Designing a nanobody against an Acinetobacter OmpA family protein

The nanobody covers a surface of its target, an OmpA family protein from Acinetobacter, where a helix lies alongside beta strands and ends in a short loop. Each variant below makes a mutation in the running best, initially the starting design. All structures and outcomes are computational predictions, judged at the interface, and none is measured.

Target sequence: MEKLSVQGHSDNIGSEEFNHQLSEQRAQSVANIALKHGFSKDNIQAIGYGSSKPIKSNDTEEGRSENRRVSIIIVP

Starting nanobody: QVQLQESGGGLVQPGGSLRLSCAASGSSIRSYFVGWYRQAPGKQREPVAISFVVGRTRYAEPVKGRFTISRDNAQNKVYLQMNSLKPEDTAVYYCWLFNYNSHTESWGQGTQVTVSS

Modelled complex:
Amino acid sequence: MEKLSVQGHSDNIGSEEFNHQLSEQRAQSVANIALKHGFSKDNIQAIGYGSSKPIKSNDTEEGRSENRRVSIIIVP
Amino acid sequence: QVQLQESGGGLVQPGGSLRLSCAASGSSIRSYFVGWYRQAPGKQREPVAISFVVGRTRYAEPVKGRFTISRDNAQNKVYLQMNSLKPEDTAVYYCWLFNYNSHTESWGQGTQVTVSS
């Protein structure tokens, strides 16, 4: 059964532990919206990655803004 | 802020088909949950079909097998194909988009669908 993986991400400002918690809360908030609109609780997971998976440089505010994101993928 | 315009509603006989279209402007819909809601006279607005990510959708039970949601991210459009229409499908249909990064939602103005002999 395929599941939604809601993946939260942060920039690199702040401690690693803070960013992990922030990114997990961001992911959980999005997952809750999917549940509110009828997605099955058994088919969704929320994961925080902190700053470990940047898609842009954290050296500029523009890049940091793009790293503060949620990505949603389907996993087996 | 995204702006939404629905089209494709109208009067149709039972058993007929309609295709609703929702054109989004102002932002790409790639990072959005997208969907269709409807509101019949005297009833609350209810979800009809929601696409959470490409290939993952949720349909209200009364429309399963008859309605299909789809999206065209390149053209920034969302569609609802409605087949085998019934009188109980009569409602104003609203396009709904939810930006899951900014936690903002947008609604269209609605398009009337009337299924009657």

Residues are numbered sequentially along each chain, without an antibody numbering scheme.

What does Val54Met do in the binder's CDR2, where the valine only grazes target Ile74? Computed binding goes down sharply, and the variant cannot be placed reliably on the target. So light a contact does little to explain the loss, though the loop may need a compact, branched residue here.

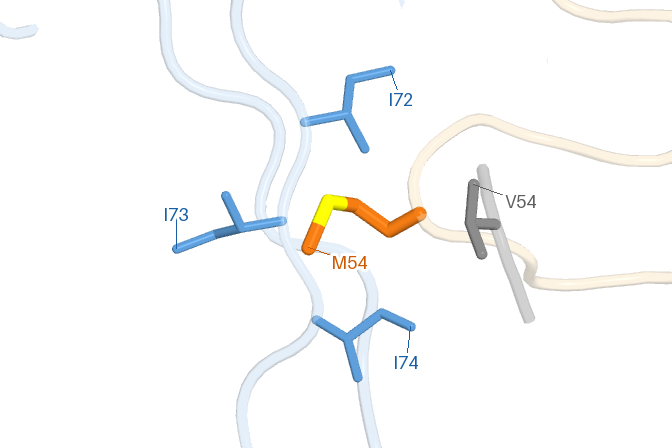
Val54Met laid onto the earlier design's pose, with the old side chain in gray, the new one in orange and target Ile72, Ile73 and Ile74 in blue. Only one of the repeated predictions is pictured each time, with dashes for its possible hydrogen bonds; the text counts only contacts that most of the models share.

How does Phe52Lys fare, replacing a CDR2 ring that rests against target Ala34, His37 and Phe39? It scores far below the running best. No dependable binding arrangement emerges, probably because a flexible, charged chain suits this largely nonpolar site poorly.

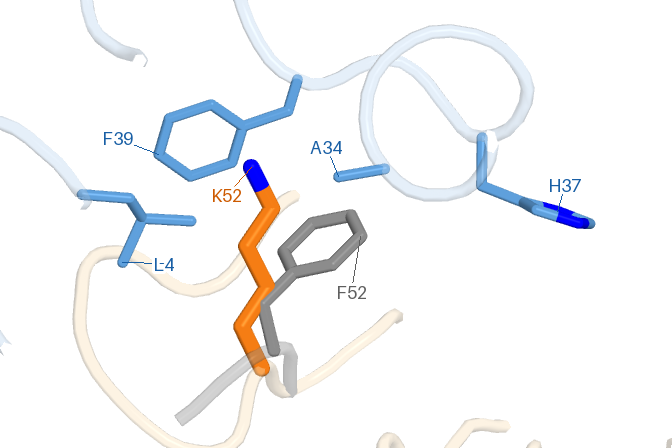
Phe52Lys laid onto the earlier design's pose, with target Leu4, Ala34, His37 and Phe39.

What follows from Tyr100Phe in CDR3, where the tyrosine lies against target Val30, Val70 and Ile72? Computed binding is about the same, and the mutation is not kept. Phenylalanine touches the same residues, suggesting that the ring does the work and the hydroxyl adds little.

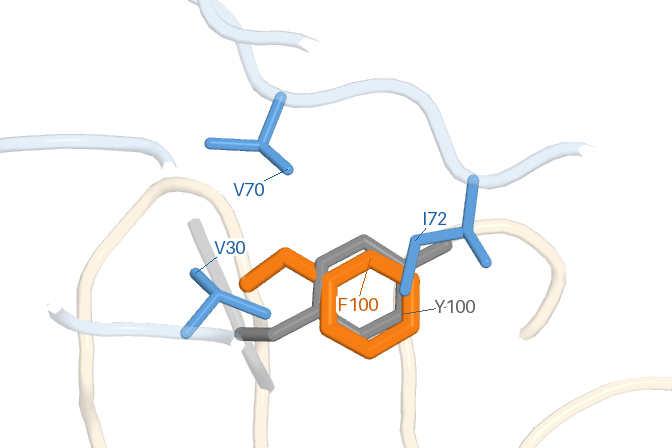
Tyr100Phe with target Val30, Val70 and Ile72.

What about Phe52Tyr, which adds a hydroxyl to the binder ring beside target Ala34, His37 and Phe39? It is predicted to impair binding, and the nanobody's placement becomes uncertain. An aromatic ring alone seems insufficient, perhaps because the hydroxyl finds neither room nor a hydrogen-bond partner.

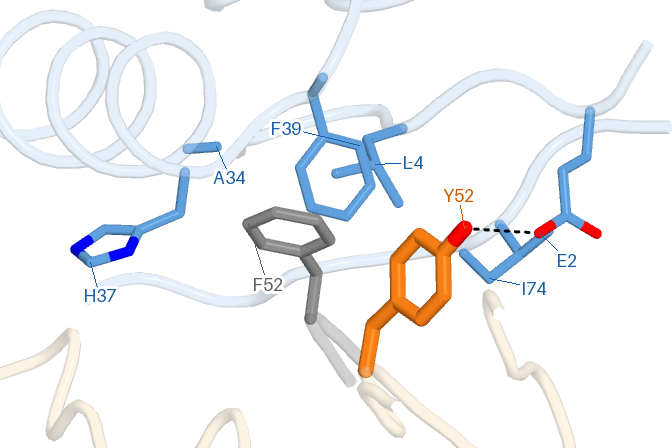
Phe52Tyr with target Glu2, Leu4, Ala34, His37, Phe39 and Ile74.

What happens with Arg56Ile in CDR2, where the arginine lies along target Glu2, Leu4, Phe39 and Ile74? Computed binding goes up, and this variant becomes the running best. Isoleucine retains those contacts except Leu4. The arginine had no salt bridge to Glu2, so a nonpolar residue may offer similar packing without the cost of partly burying a charge. Other contacts shift too: binder Arg58, for example, meets target Phe39 but loses its hydrogen bond to the backbone of target Gly38.

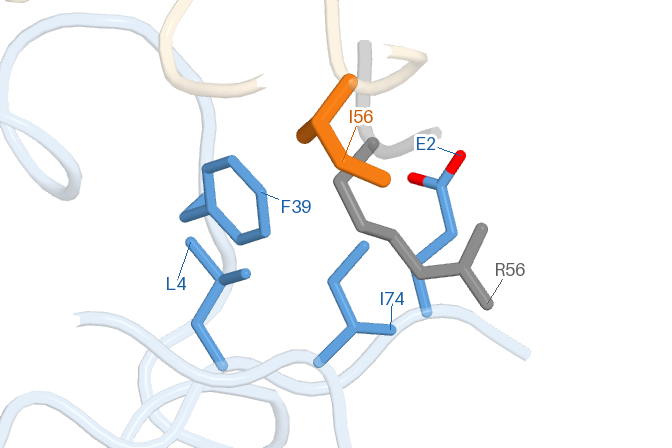
Arg56Ile with target Glu2, Leu4, Phe39 and Ile74.

How does Ile56Glu compare, putting an acid where that isoleucine meets target Glu2, Phe39 and Ile74? It is predicted to be very harmful, with no trustworthy model of the complex, so Ile56 stays. The carboxylate is probably repelled by Glu2 and poorly accommodated by the nonpolar neighbours.

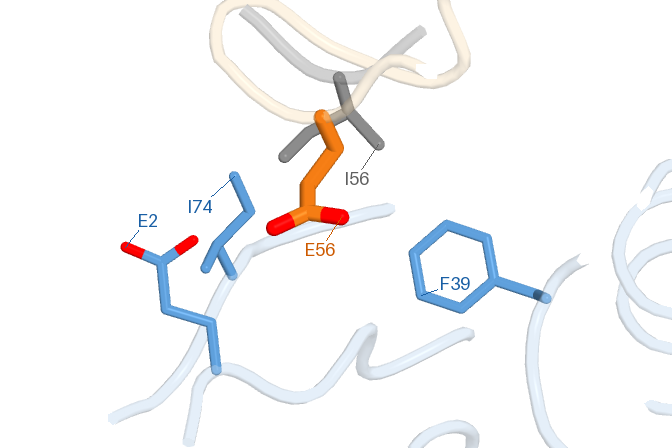
Ile56Glu with target Glu2, Phe39 and Ile74.

What is the effect of Tyr100Glu, at the binder ring covering target Val30, Val70 and Ile72? Computed binding goes down steeply, and no convincing fit is found. The likely cause is that glutamate removes a broad packing surface and brings a charge to a hydrophobic patch.

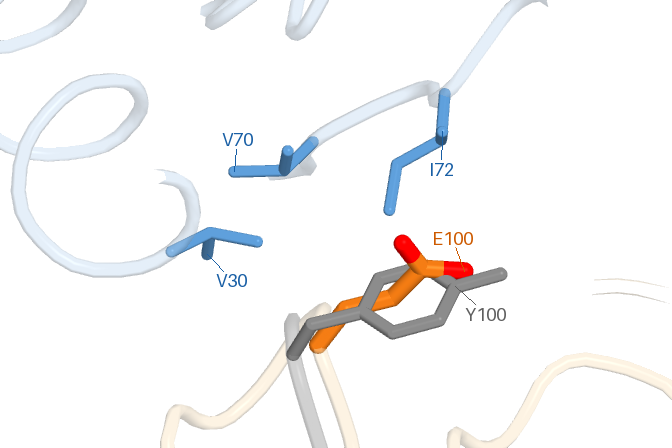
Tyr100Glu with target Val30, Val70 and Ile72.

How does Tyr100Phe behave with binder Ile56 in place and the tyrosine still against target Val30, Val70 and Ile72? It is again predicted to be harmless, but brings no gain and is left out. The ring keeps its contacts, and binder Phe33 regains target Ala34. The hydroxyl looks dispensable in both backgrounds.

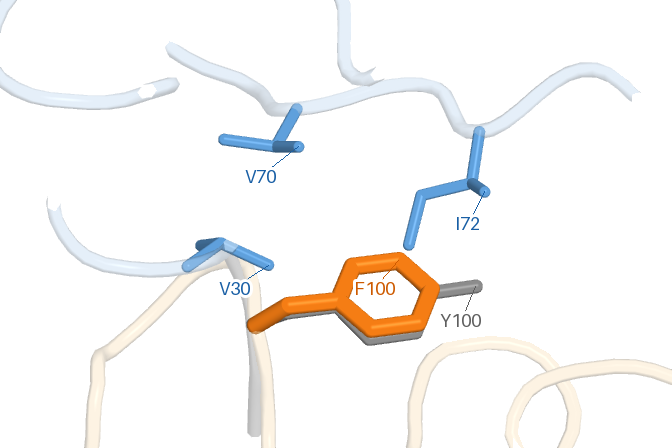
Tyr100Phe beside target Val30, Val70 and Ile72.

What does Phe52Asn do, exchanging the binder ring at target Ala34, His37 and Phe39 for a small amide? It scores far below the running best and cannot be positioned with confidence. Together with lysine and tyrosine, asparagine suggests that this site favors a large, wholly nonpolar side chain.

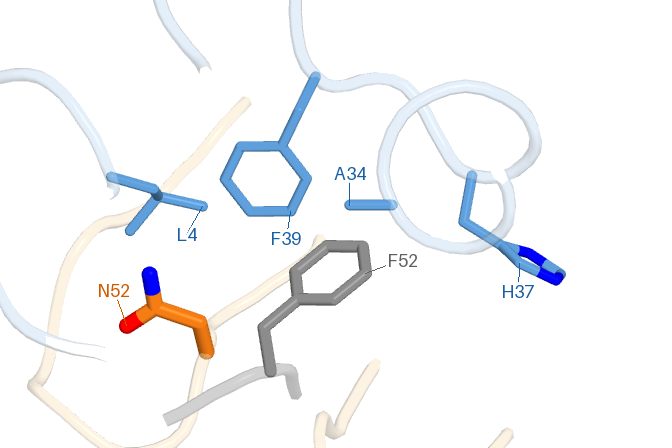
Phe52Asn with target Leu4, Ala34, His37 and Phe39.

What comes of Phe98Gly, which removes a CDR3 ring lying on target Ile33? Computed binding goes down. Glycine makes no lasting target contact, while binder Phe52 loses target His37 and binder Asn101 loses target Arg69. Gains elsewhere, including a salt bridge from binder Glu105 to target Lys36, apparently cannot offset the missing ring and a possibly looser loop.

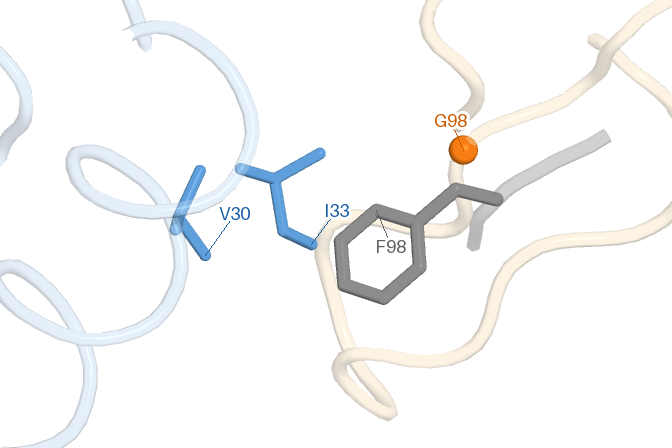
Phe98Gly with target Val30 and Ile33.

How does Asn101Asp fare in CDR3? The asparagine touches target Arg69, hydrogen-bonds to the backbone of target Val70, and uses its own backbone to hydrogen-bond to target Arg26. The mutation is predicted to impair binding. Aspartate only brushes Arg69 and Val70, and the hydrogen bonds disappear. Its side chain cannot donate a hydrogen bond as the amide can, which probably matters more than any attraction to the nearby arginines.

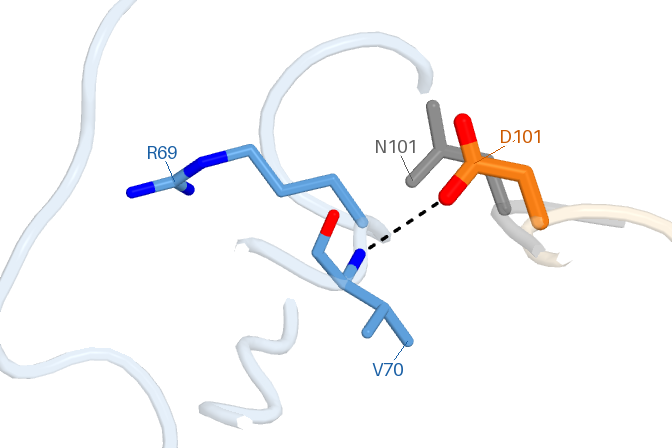
Asn101Asp with target Arg69 and Val70.

What about His103Leu, also in CDR3? The histidine sits against target Arg26, Ser29 and Val30 and hydrogen-bonds to the Arg26 backbone. The variant scores above the running best and takes its place. Leucine touches only Ser29, so the contacts do not explain the gain.

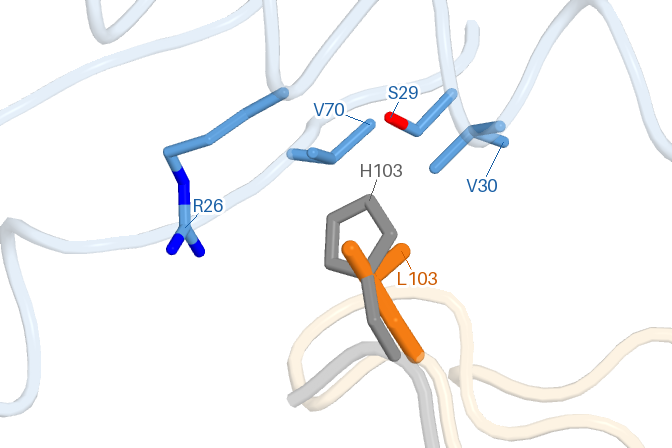
His103Leu with target Arg26, Ser29, Val30 and Val70.

What happens with Val53Thr in CDR2, where the valine meets target Ile72 and Ile74? It is predicted to be harmful. Threonine holds on to Ile72 but loses Ile74. Since valine and threonine have nearly the same shape, the likely cost is placing a hydroxyl against a hydrophobic strand surface.

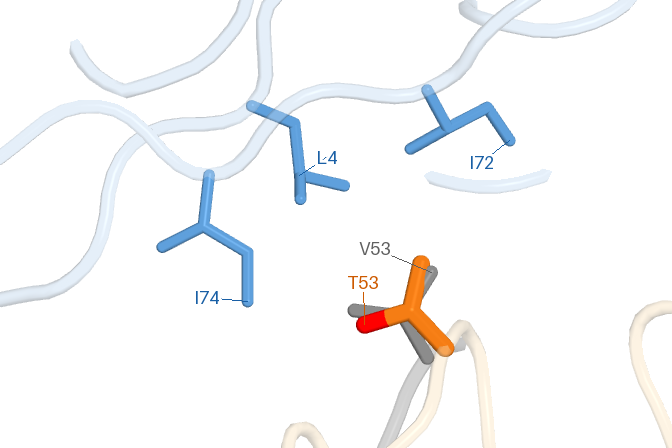
Val53Thr with target Leu4, Ile72 and Ile74.

What does Gly55Arg do at a CDR2 position that scarcely reaches target Glu2? Computed binding is essentially unchanged, and glycine stays. Arginine forms a salt bridge with Glu2 and leans on target Ile74, while binder Ile56 gains target Leu4 and binder Trp96 gains target His37. The cost of ordering and desolvating a long, charged side chain may cancel these additions.

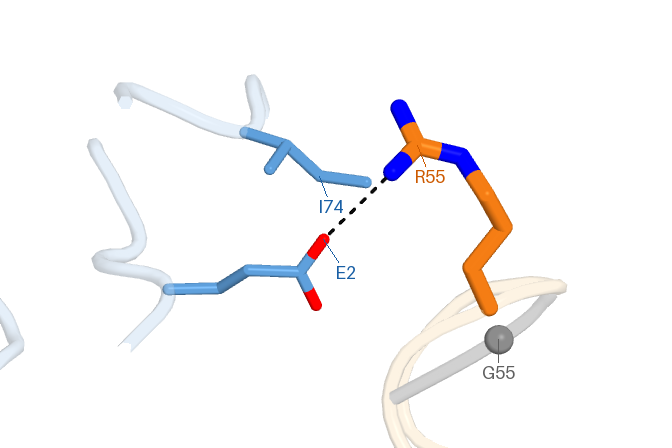
Gly55Arg with target Glu2 and Ile74.

How does Tyr32Ser fare in CDR1, where the tyrosine has no consistent contact with the target? It is predicted to improve binding and is carried forward. Serine makes no lasting contact either, though binder Trp96 gains target His37 and binder Leu103 loses target Ser29. Direct contacts offer no explanation, but a smaller residue might let the neighbouring loops settle differently.

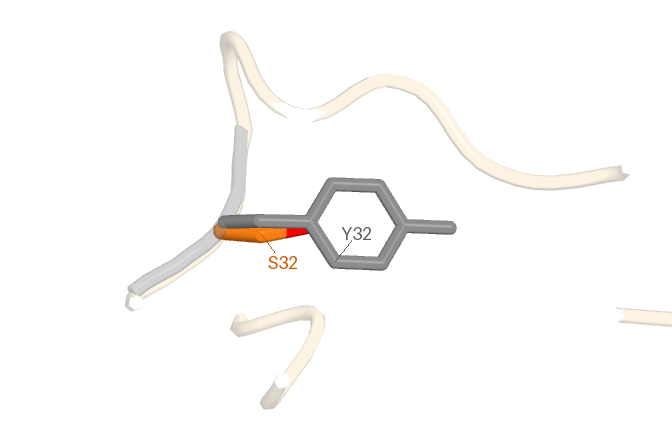
Tyr32Ser, with no target residue close enough to be drawn.

How does Gly55Arg compare with binder Ser32 present, the glycine still only skimming target Glu2? It scores level with the running best and is not adopted. The salt bridge to Glu2 and the contact with target Ile74 reappear, again suggesting that their benefits and costs balance.

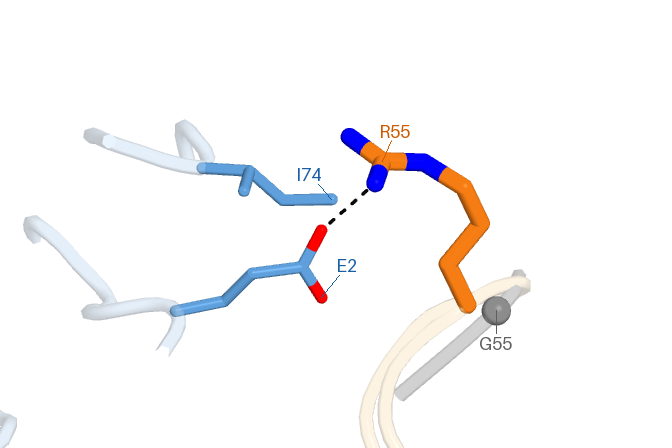
Gly55Arg beside target Glu2 and Ile74.

The best design overall is Tyr32Ser/Arg56Ile/His103Leu. Its computed binding is far above that of the starting nanobody, and its interface is predicted with moderate confidence.

Final nanobody: QVQLQESGGGLVQPGGSLRLSCAASGSSIRSSFVGWYRQAPGKQREPVAISFVVGITRYAEPVKGRFTISRDNAQNKVYLQMNSLKPEDTAVYYCWLFNYNSLTESWGQGTQVTVSS

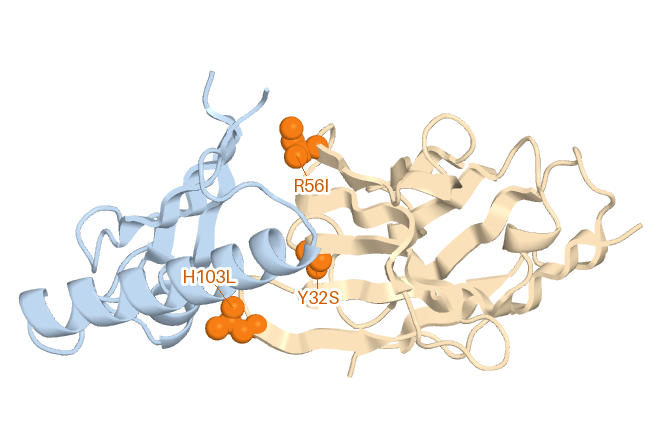
The whole final complex, with the target in pale blue, the binder in pale orange and the Tyr32Ser/Arg56Ile/His103Leu side chains as orange spheres.

The predictions favor a binder that covers the target's helix and adjoining strands with aromatic and aliphatic side chains. In CDR2, that means phenylalanine at 52 against target Ala34, His37 and Phe39, valine at 53 against target Ile72 and Ile74, and isoleucine at 56 near target Leu4, Phe39 and Ile74. In CDR3, they favor phenylalanine at 98 on the helix, tyrosine or phenylalanine at 100 over target Val30, Val70 and Ile72, and asparagine at 101 to hydrogen-bond to the target backbone. Binder Phe33, Tyr37, Arg58 and Trp96 also belong to the modelled interface, though no variant tests them.

At the binder's periphery, the predictions prefer serine to tyrosine at 32, valine to methionine at 54 and leucine to histidine at 103, for reasons the contacts leave open. They argue against lysine, asparagine or even an added hydroxyl at 52, a hydroxyl at 53, glycine at 98, and acids at 56, 100 or 101. A salt bridge from binder position 55 to target Glu2 is tolerated but brings no predicted gain.